Engineer: The target is a cobalamin B12-binding domain-containing protein from Actinomycetes, possibly just one domain: MLSPVQTSPTTVIPDVLEAAQTYDIRRLLFLLNQSQTTFGLGTTVDEIVMPSMRLVGRLWESGQADVGEEHVATVATQMWLGQVLANSVPPNRIGTVLLACGPSDLHSLGLECMAALLAERGADCRSLGSAVPTRSVAAAVARVRPVAVVLVSHSLKGRPGAVRTLTAAAQQGVDVYYAGAAFGLEGSRTGVPGCYLGERLSDAADLVVRLSLG

The starting design is a 74-residue minibinder: WSTSGERASIGLSPLEKTEDRIAILLYRLERADEGEREAIKAKLREALERLAEVAEPGDPNAIDVRAYVLRAIA

Here is the predicted structure of the unmutated complex.
């Protein structure tokens, strides 16, 4: 039958990296689907997807992996998330959450994982994706009137734009939440409106539900 | 949240950093030629010592990771 290697999420990661190295989208989807069945969505995101994508990114930046390997891993994960969302139970209308990466932030995979985790909890998620200008988030808040906005910023360079976006949303009376490497150090959170979500996406989803949707 | 290299490590706990290191070392071990394998195995043994330091006693994931790594380097 299956090897005992499947008893820990951490031990799946080498298989994900190998599948990415060989551009094997079907193997990547299989590993993510099996992981979801075995561990659930939250653990699969927190303990397999995010660490795997972090490590693929590190291999690519260090020259030990081609950018095509990173792209295949990203594409496969996005396909899996689309499948997760398509198979989810329709939202119970517990509230609408708007999600965006800041104006200079090009990487939305963590945000997409968060949207799936919130959708699993019954939220109506509206994701604007990457590199969203402040004015576009402000316009979406006015149109949609979400109960919460989740904003991600990945670097200190992108932080000022992200803070402007959080401020604009908060001025419309919406709960605002933020995450990402731009806010990882405690000093980087000084003066930022809203609530920092931490690094674990399933805990972040629980917090948003508890504070804005419960 | 972030998947970019070293920036993605900001905010990770000592346990999470150790687990990441073990995962990448296991991946490298499978690709290593004969001259590289012993160096990687040595680094895995060091990482297991660190795992024992940062994981809570009886952590089921840490126990499973340790068992898996020991089989891989045997």
């Amino acid at each position: 039958m299956l090897s005992p290697v499947q008893t820990s999420p951490t031990t799946v990661i080498p298989d994900v990296l190998e599948a990415a190295q060989t551009y094997d989208i079907r193997r990547l989807l299989f590993l993510l689907n099996q992981s979801q069945t075995t561990f659930g969505l939250g653990t699969t995101v927190d303990e397999i997807v995010m660490p795997s994508m972090r490590l693929v990114g590190r291999l690519w930046e260090s020259g030990q992996a081609d950018v095509g390997e990173e792209h295949v891993a990203t594409v496969a994960t996005q396909m899996w998330l689309g499948q997760v969302l398509a198979n989810s139970v329709p939202p119970n209308r517990i509230g609408t959450v708007l999600l965006a990466c800041g104006p200079s932030d090009l990487h939305s995979l963590g945000l997409e994982c968060m949207a799936a985790l919130l959708a699993e909890r019954g939220a109506d998620c509206r994701s604007l994706g990457s590199a969203v200008p402040t004015r576009s988030v402000a316009a979406a808040v006015a149109r949609v009137r979400p109960v919460a906005v989740v904003l991600v910023s990945h670097s200190l360079k992108g932080r000022p734009g992200a803070v402007r976006t959080l401020t604009a949303a908060a001025q419309q009376g919406v709960d605002v939440y933020y995450a990402g490497a731009a806010f990882g150090l405690e000093g980087s959170r000084t003066g930022v409106p809203g609530c920092y979500l931490g690094e674990r996406l399933s805990d972040a989803a629980d917090l948003v539900v508890r504070l804005s949707l419960g | 949240w972030s998947t970019s290299g070293e920036r993605a490590s900001i905010g990770l706990s000592p346990l999470e950093k150790t687990e990441d290191r073990i995962a990448i070392l296991l991946y490298r071990l499978e690709r290593a030629d004969e001259g590289e394998r012993e160096a990687i195995k040595a680094k895995l043994r060091e990482a297991l010592e660190r795992l024992a330091e940062v994981a809570e006693p009886g952590d089921p994931n840490a126990i499973d990771v340790r068992a898996y790594v020991l089989r891989a380097i045997a």

What is the site like?

Analyst: It is mostly helical, mixing hydrophobic and charged side chains, with loops and strands alongside. All structures and binding outcomes here are computed, and none has been measured.

Engineer: The first trial mutates the binder with Arg7→Tyr + Ala8→Lys + Tyr27→Arg. What happens?

Analyst: Positions 7 and 8 lie in a loop and 27 in the first helix. The start has no reliable placement on the target, so their contacts are unknown. The variant is predicted to bind more weakly and is also unsettled, leaving the cause unclear.

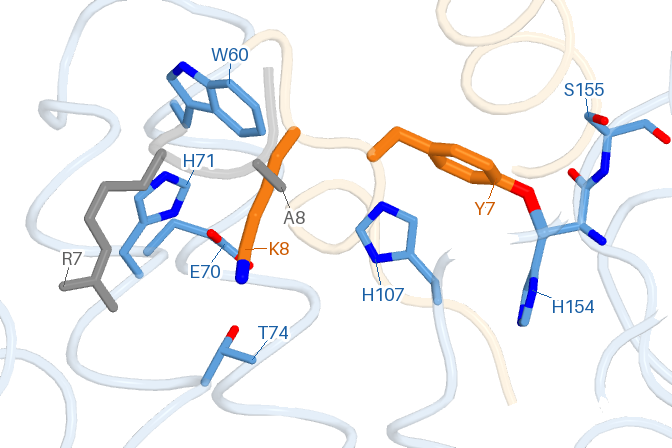
Arg7→Tyr + Ala8→Lys near target Trp60, Glu70 and His107, with old side chains gray, new ones orange and target residues blue. Here and below, any dashes link polar atoms that lie close in one sampled model; some don't hold up in repeat predictions, and the text doesn't count them.

Engineer: What about Tyr27→Glu?

Analyst: Against the start, where Tyr27 has no assignable partners, it is predicted to bind more weakly. Its placement remains uncertain.

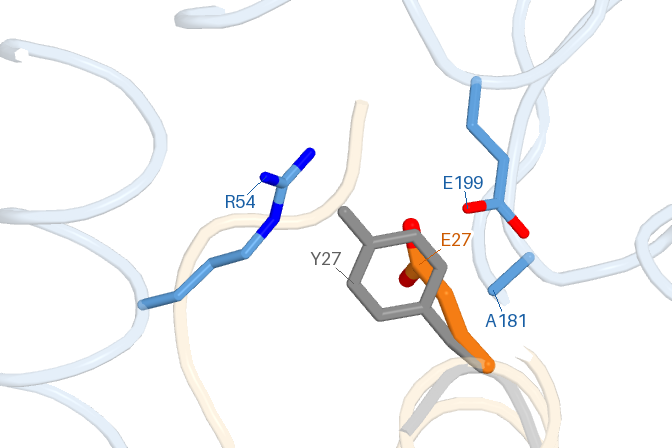
Tyr27→Glu with target Arg54, Ala181 and Glu199.

Engineer: And Tyr27→Arg alone?

Analyst: From the same undefined contacts, weaker binding is predicted again, with no dependable pose. Neither charge helps here.

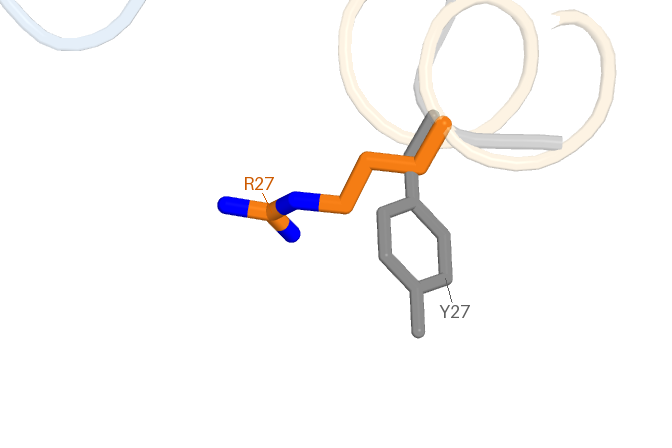
Tyr27→Arg, with no target residue close enough to draw.

Engineer: How does Ser2→Leu + Ala8→Trp + Tyr27→Trp fare?

Analyst: These two loop positions and the tyrosine have no established contacts. The variant is expected to bind more weakly and finds no settled position, so I cannot blame one mutation. The start remains the working design.

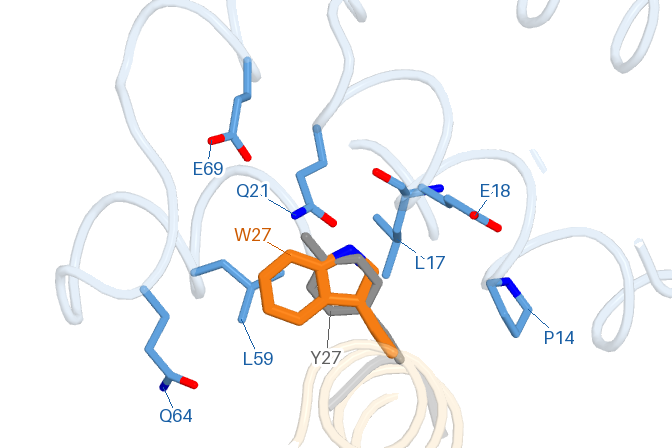
Tyr27→Trp with target Leu17, Gln21 and Leu59.

Engineer: Next is Asp20→Glu.

Analyst: Asp20, in the first helix, also lacks known partners. This variant is predicted to bind far more tightly and becomes the working design. A defined pose emerges, with Glu20 forming a salt bridge to target Arg54 and resting against Pro51 and Leu55. The extra methylene may help the acid reach its partner in this background.

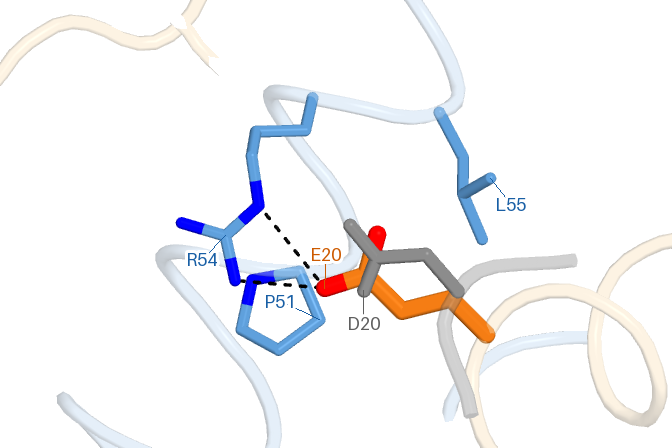
Asp20→Glu with target Pro51, Arg54 and Leu55.

Engineer: What does Glu30→Asn do?

Analyst: Glu30, further along that helix, has no consistent target contact. Tighter binding is predicted, and the mutation stays. Asn30 lies against target Glu18, so removing a negative charge may relieve repulsion. Binder Tyr27 gains hydrogen bonds with target Gln21 and Gln64, while binder Arg7, Leu12 and Glu16 lose contacts.

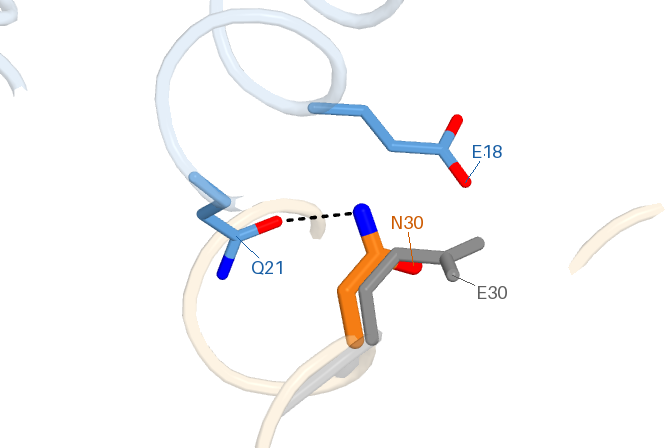
Glu30→Asn with target Glu18 and Gln21.

Engineer: How about Tyr27→Arg in this background?

Analyst: The tyrosine now nestles among target Leu17, Gln21, Leu59, Gln64 and Ala65, hydrogen bonding to Gln21, Glu69 and the Gln64 backbone. The variant is predicted to bind far more weakly, and the defined pose disappears. Arginine probably cannot replace a ring that combines hydrophobic packing with a polar tip.

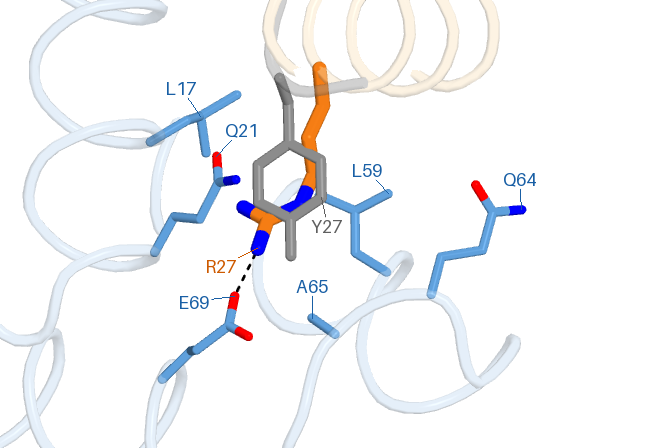
Tyr27→Arg with target Leu17, Gln21, Leu59, Gln64 and Glu69.

Engineer: And Ser9→Asp?

Analyst: This loop serine only grazes target Arg54 and Arg58. Predicted binding is essentially unchanged, so Ser9 stays. Asp9 finds no lasting partner, though binder Asp64 picks up target Thr7.

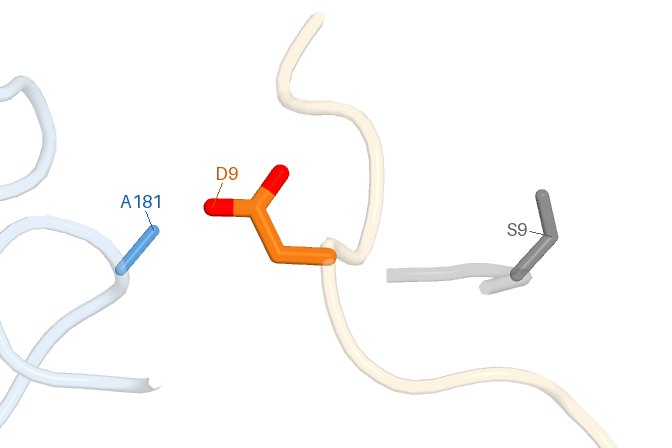
Ser9→Asp with target Ala181.

Engineer: What comes of Thr3→Met + Gly5→Lys + Leu26→Met?

Analyst: In the loop, Thr3 rests on target Met53 and Gly5 brushes target Glu61; helical Leu26 meets target Pro14. Together the mutations are predicted to weaken binding and are dropped. Those contacts persist and Met3 adds target Leu109, so the contacts do not explain the decline.

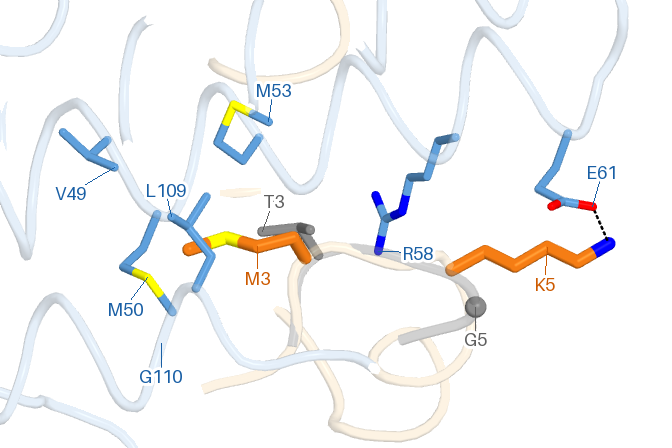
Thr3→Met + Gly5→Lys with target Met53, Glu61 and Leu109.

Engineer: What about Ile24→Pro?

Analyst: Ile24 sits against target Leu55 and Leu59. Much weaker binding is predicted, with no reliable pose left. Proline lacks the backbone hydrogen a helix needs, so it likely distorts the first helix as well as removing hydrophobic bulk.

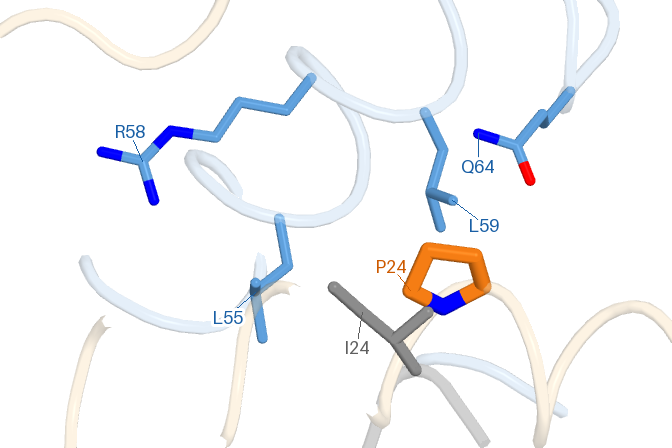
Ile24→Pro with target Leu55, Arg58 and Leu59.

Engineer: Now Ser2→Asn + Glu20→Asp + Arg28→Gln.

Analyst: Ser2 leans on target His154, Glu20 touches target Leu55 and now pairs with both Arg54 and Arg58, and helical Arg28 skims target Gln64. The combination is predicted to bind more tightly and becomes the working design. Gln28 hydrogen bonds to target Gln64, while Asn2 makes only glancing contacts. Binder Leu12 regains target Arg54, and binder Trp1 and Thr3 each lose a contact. No single mutation can take the credit, but Asp20 keeps both salt bridges, so glutamate's length appears unnecessary here.

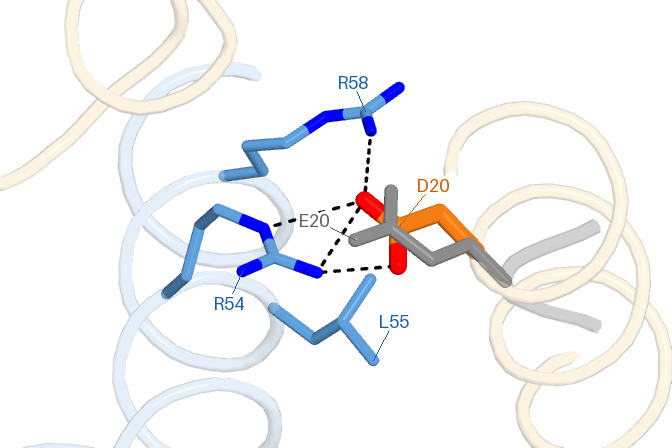
Glu20→Asp with target Arg54, Leu55 and Arg58.

Engineer: How does Asp20→Tyr compare?

Analyst: Asp20 holds those two arginines and touches target Leu55. The variant is predicted to bind more weakly and is set aside. Tyr20 lies on target Pro51 and Leu55, and the binder's first three residues gain contacts, but that apparently cannot offset the lost salt bridges.

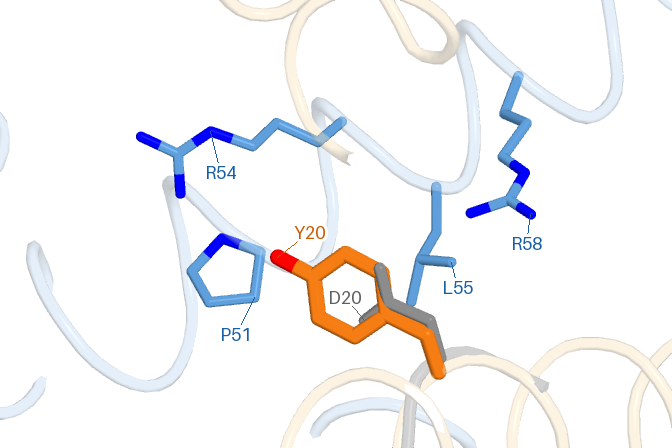
Asp20→Tyr with target Pro51, Arg54, Leu55 and Arg58.

Engineer: And Ser9→Glu?

Analyst: Ser9 is still at the fringe of target Arg54 and Arg58. The prediction is for about the same binding, so serine remains. Glu9 does form a salt bridge with Arg58, but ordering a flexible loop side chain and stripping its water may cancel the benefit.

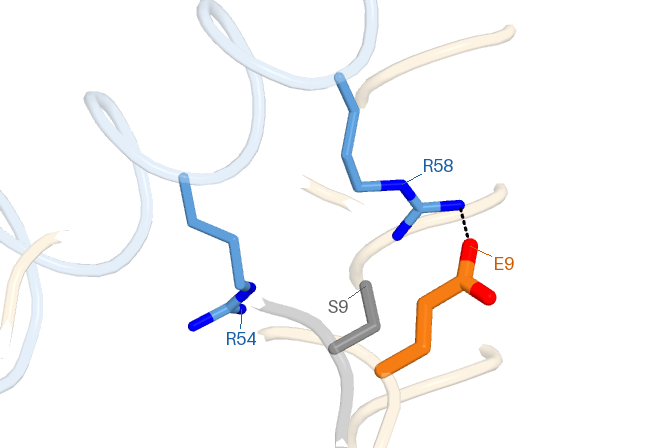
Ser9→Glu with target Arg54 and Arg58.

Engineer: What happens with Tyr68→His?

Analyst: Tyr68, in the third helix, covers target Thr11, Pro14 and Asp15 and hydrogen bonds to Asp15. This variant is predicted to bind far more weakly. His68 retains only Pro14, suggesting the smaller ring cannot span the patch.

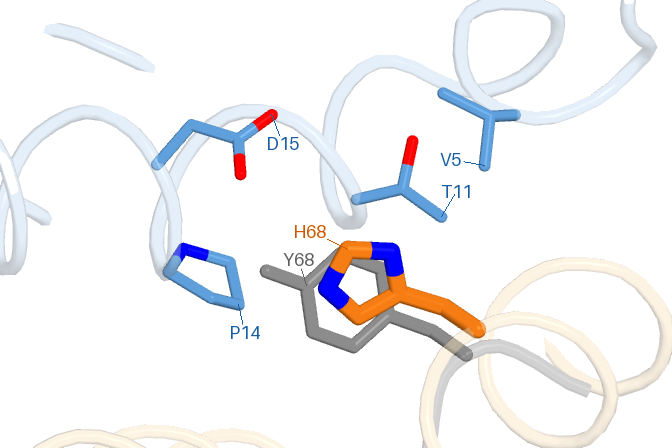
Tyr68→His with target Thr11, Pro14 and Asp15.

Engineer: And Tyr68→Leu?

Analyst: Replacing the same contacts, it is also predicted to bind more weakly, though less severely, so tyrosine stays. Leu68 keeps target Thr11 and Pro14 but loses Asp15, and binder Tyr27 loses its packing against target Gln64. Hydrophobic coverage seems to supply part of tyrosine's value, and the hydroxyl may add to it.

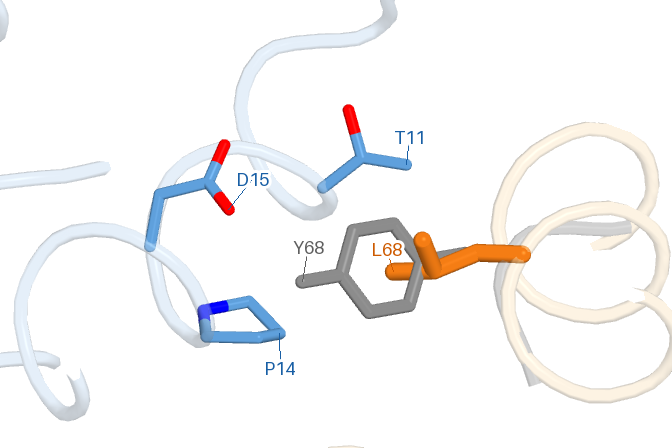
Tyr68→Leu with target Thr11, Pro14 and Asp15.

Engineer: What does Asn2→Val do?

Analyst: Asn2 lightly touches target Met50, Met53, Arg54, His107 and His154. Predicted binding hardly moves, and Asn2 is retained. Val2 merely brushes target Met50, His154 and Glu199, so neither side chain seems to contribute much.

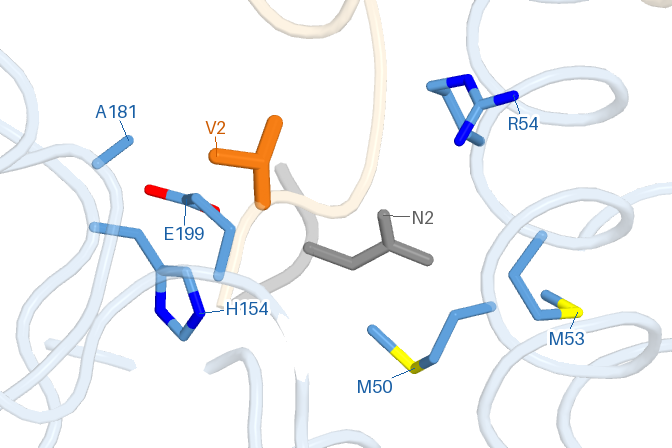
Asn2→Val with target Met50, His154 and Glu199.

Engineer: How about Asn61→Glu?

Analyst: Asn61, in the third helix, rests on target Ser8 and hydrogen bonds to Thr10. The variant is expected to bind about as tightly, and the working design stands. Glu61 keeps the bond to target Thr10 and packs there instead, which may explain the tolerance.

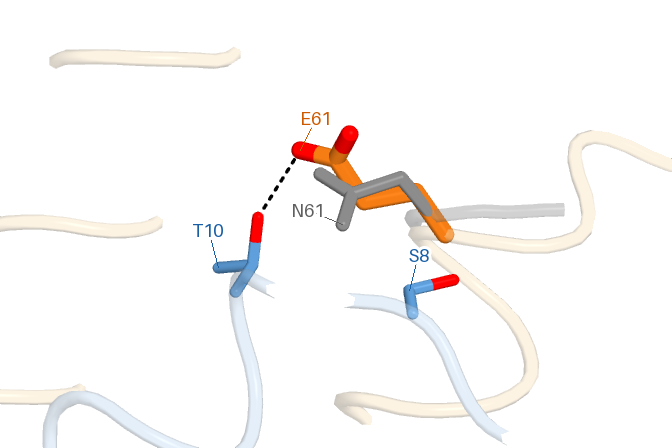
Asn61→Glu with target Ser8 and Thr10.

Engineer: Which design comes out best overall?

Analyst: The one carrying Ser2→Asn + Arg28→Gln + Glu30→Asn, with position 20 back at aspartate. It has a well-defined modelled interface and is predicted to bind far more tightly than the start: WNTSGERASIGLSPLEKTEDRIAILLYQLNRADEGEREAIKAKLREALERLAEVAEPGDPNAIDVRAYVLRAIA

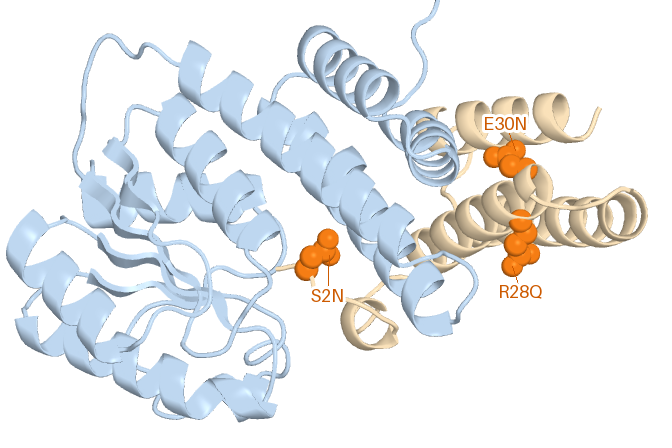
The final complex, with the target pale blue, the binder pale orange and side chains that differ from the start as orange spheres.

Engineer: So what does this target want from a binder?

Analyst: The predictions favor an intact first helix with an acid at 20 facing target Arg54 and Arg58, a hydrophobic residue at 24 against target Leu55 and Leu59, and tyrosine at 27 between target Gln21, Leu59 and Glu69. Neutral asparagine suits 30 beside target Glu18, and glutamine fits at 28, though it is never tested alone. The third helix needs Tyr68 across target Thr11, Pro14 and Asp15.

Other modelled contacts go untested by mutation: binder Trp1 fills a largely hydrophobic patch around target Met114, Val152 and Leu201, binder Arg31 pairs with target Glu69, and binder Asp64 hydrogen bonds to target Ser8. Binder positions 2, 9 and 61 tolerate the substitutions tried.

The predictions argue against proline at 24, a charged side chain at 27, histidine or leucine at 68, and trading the acid at 20 for an aromatic ring.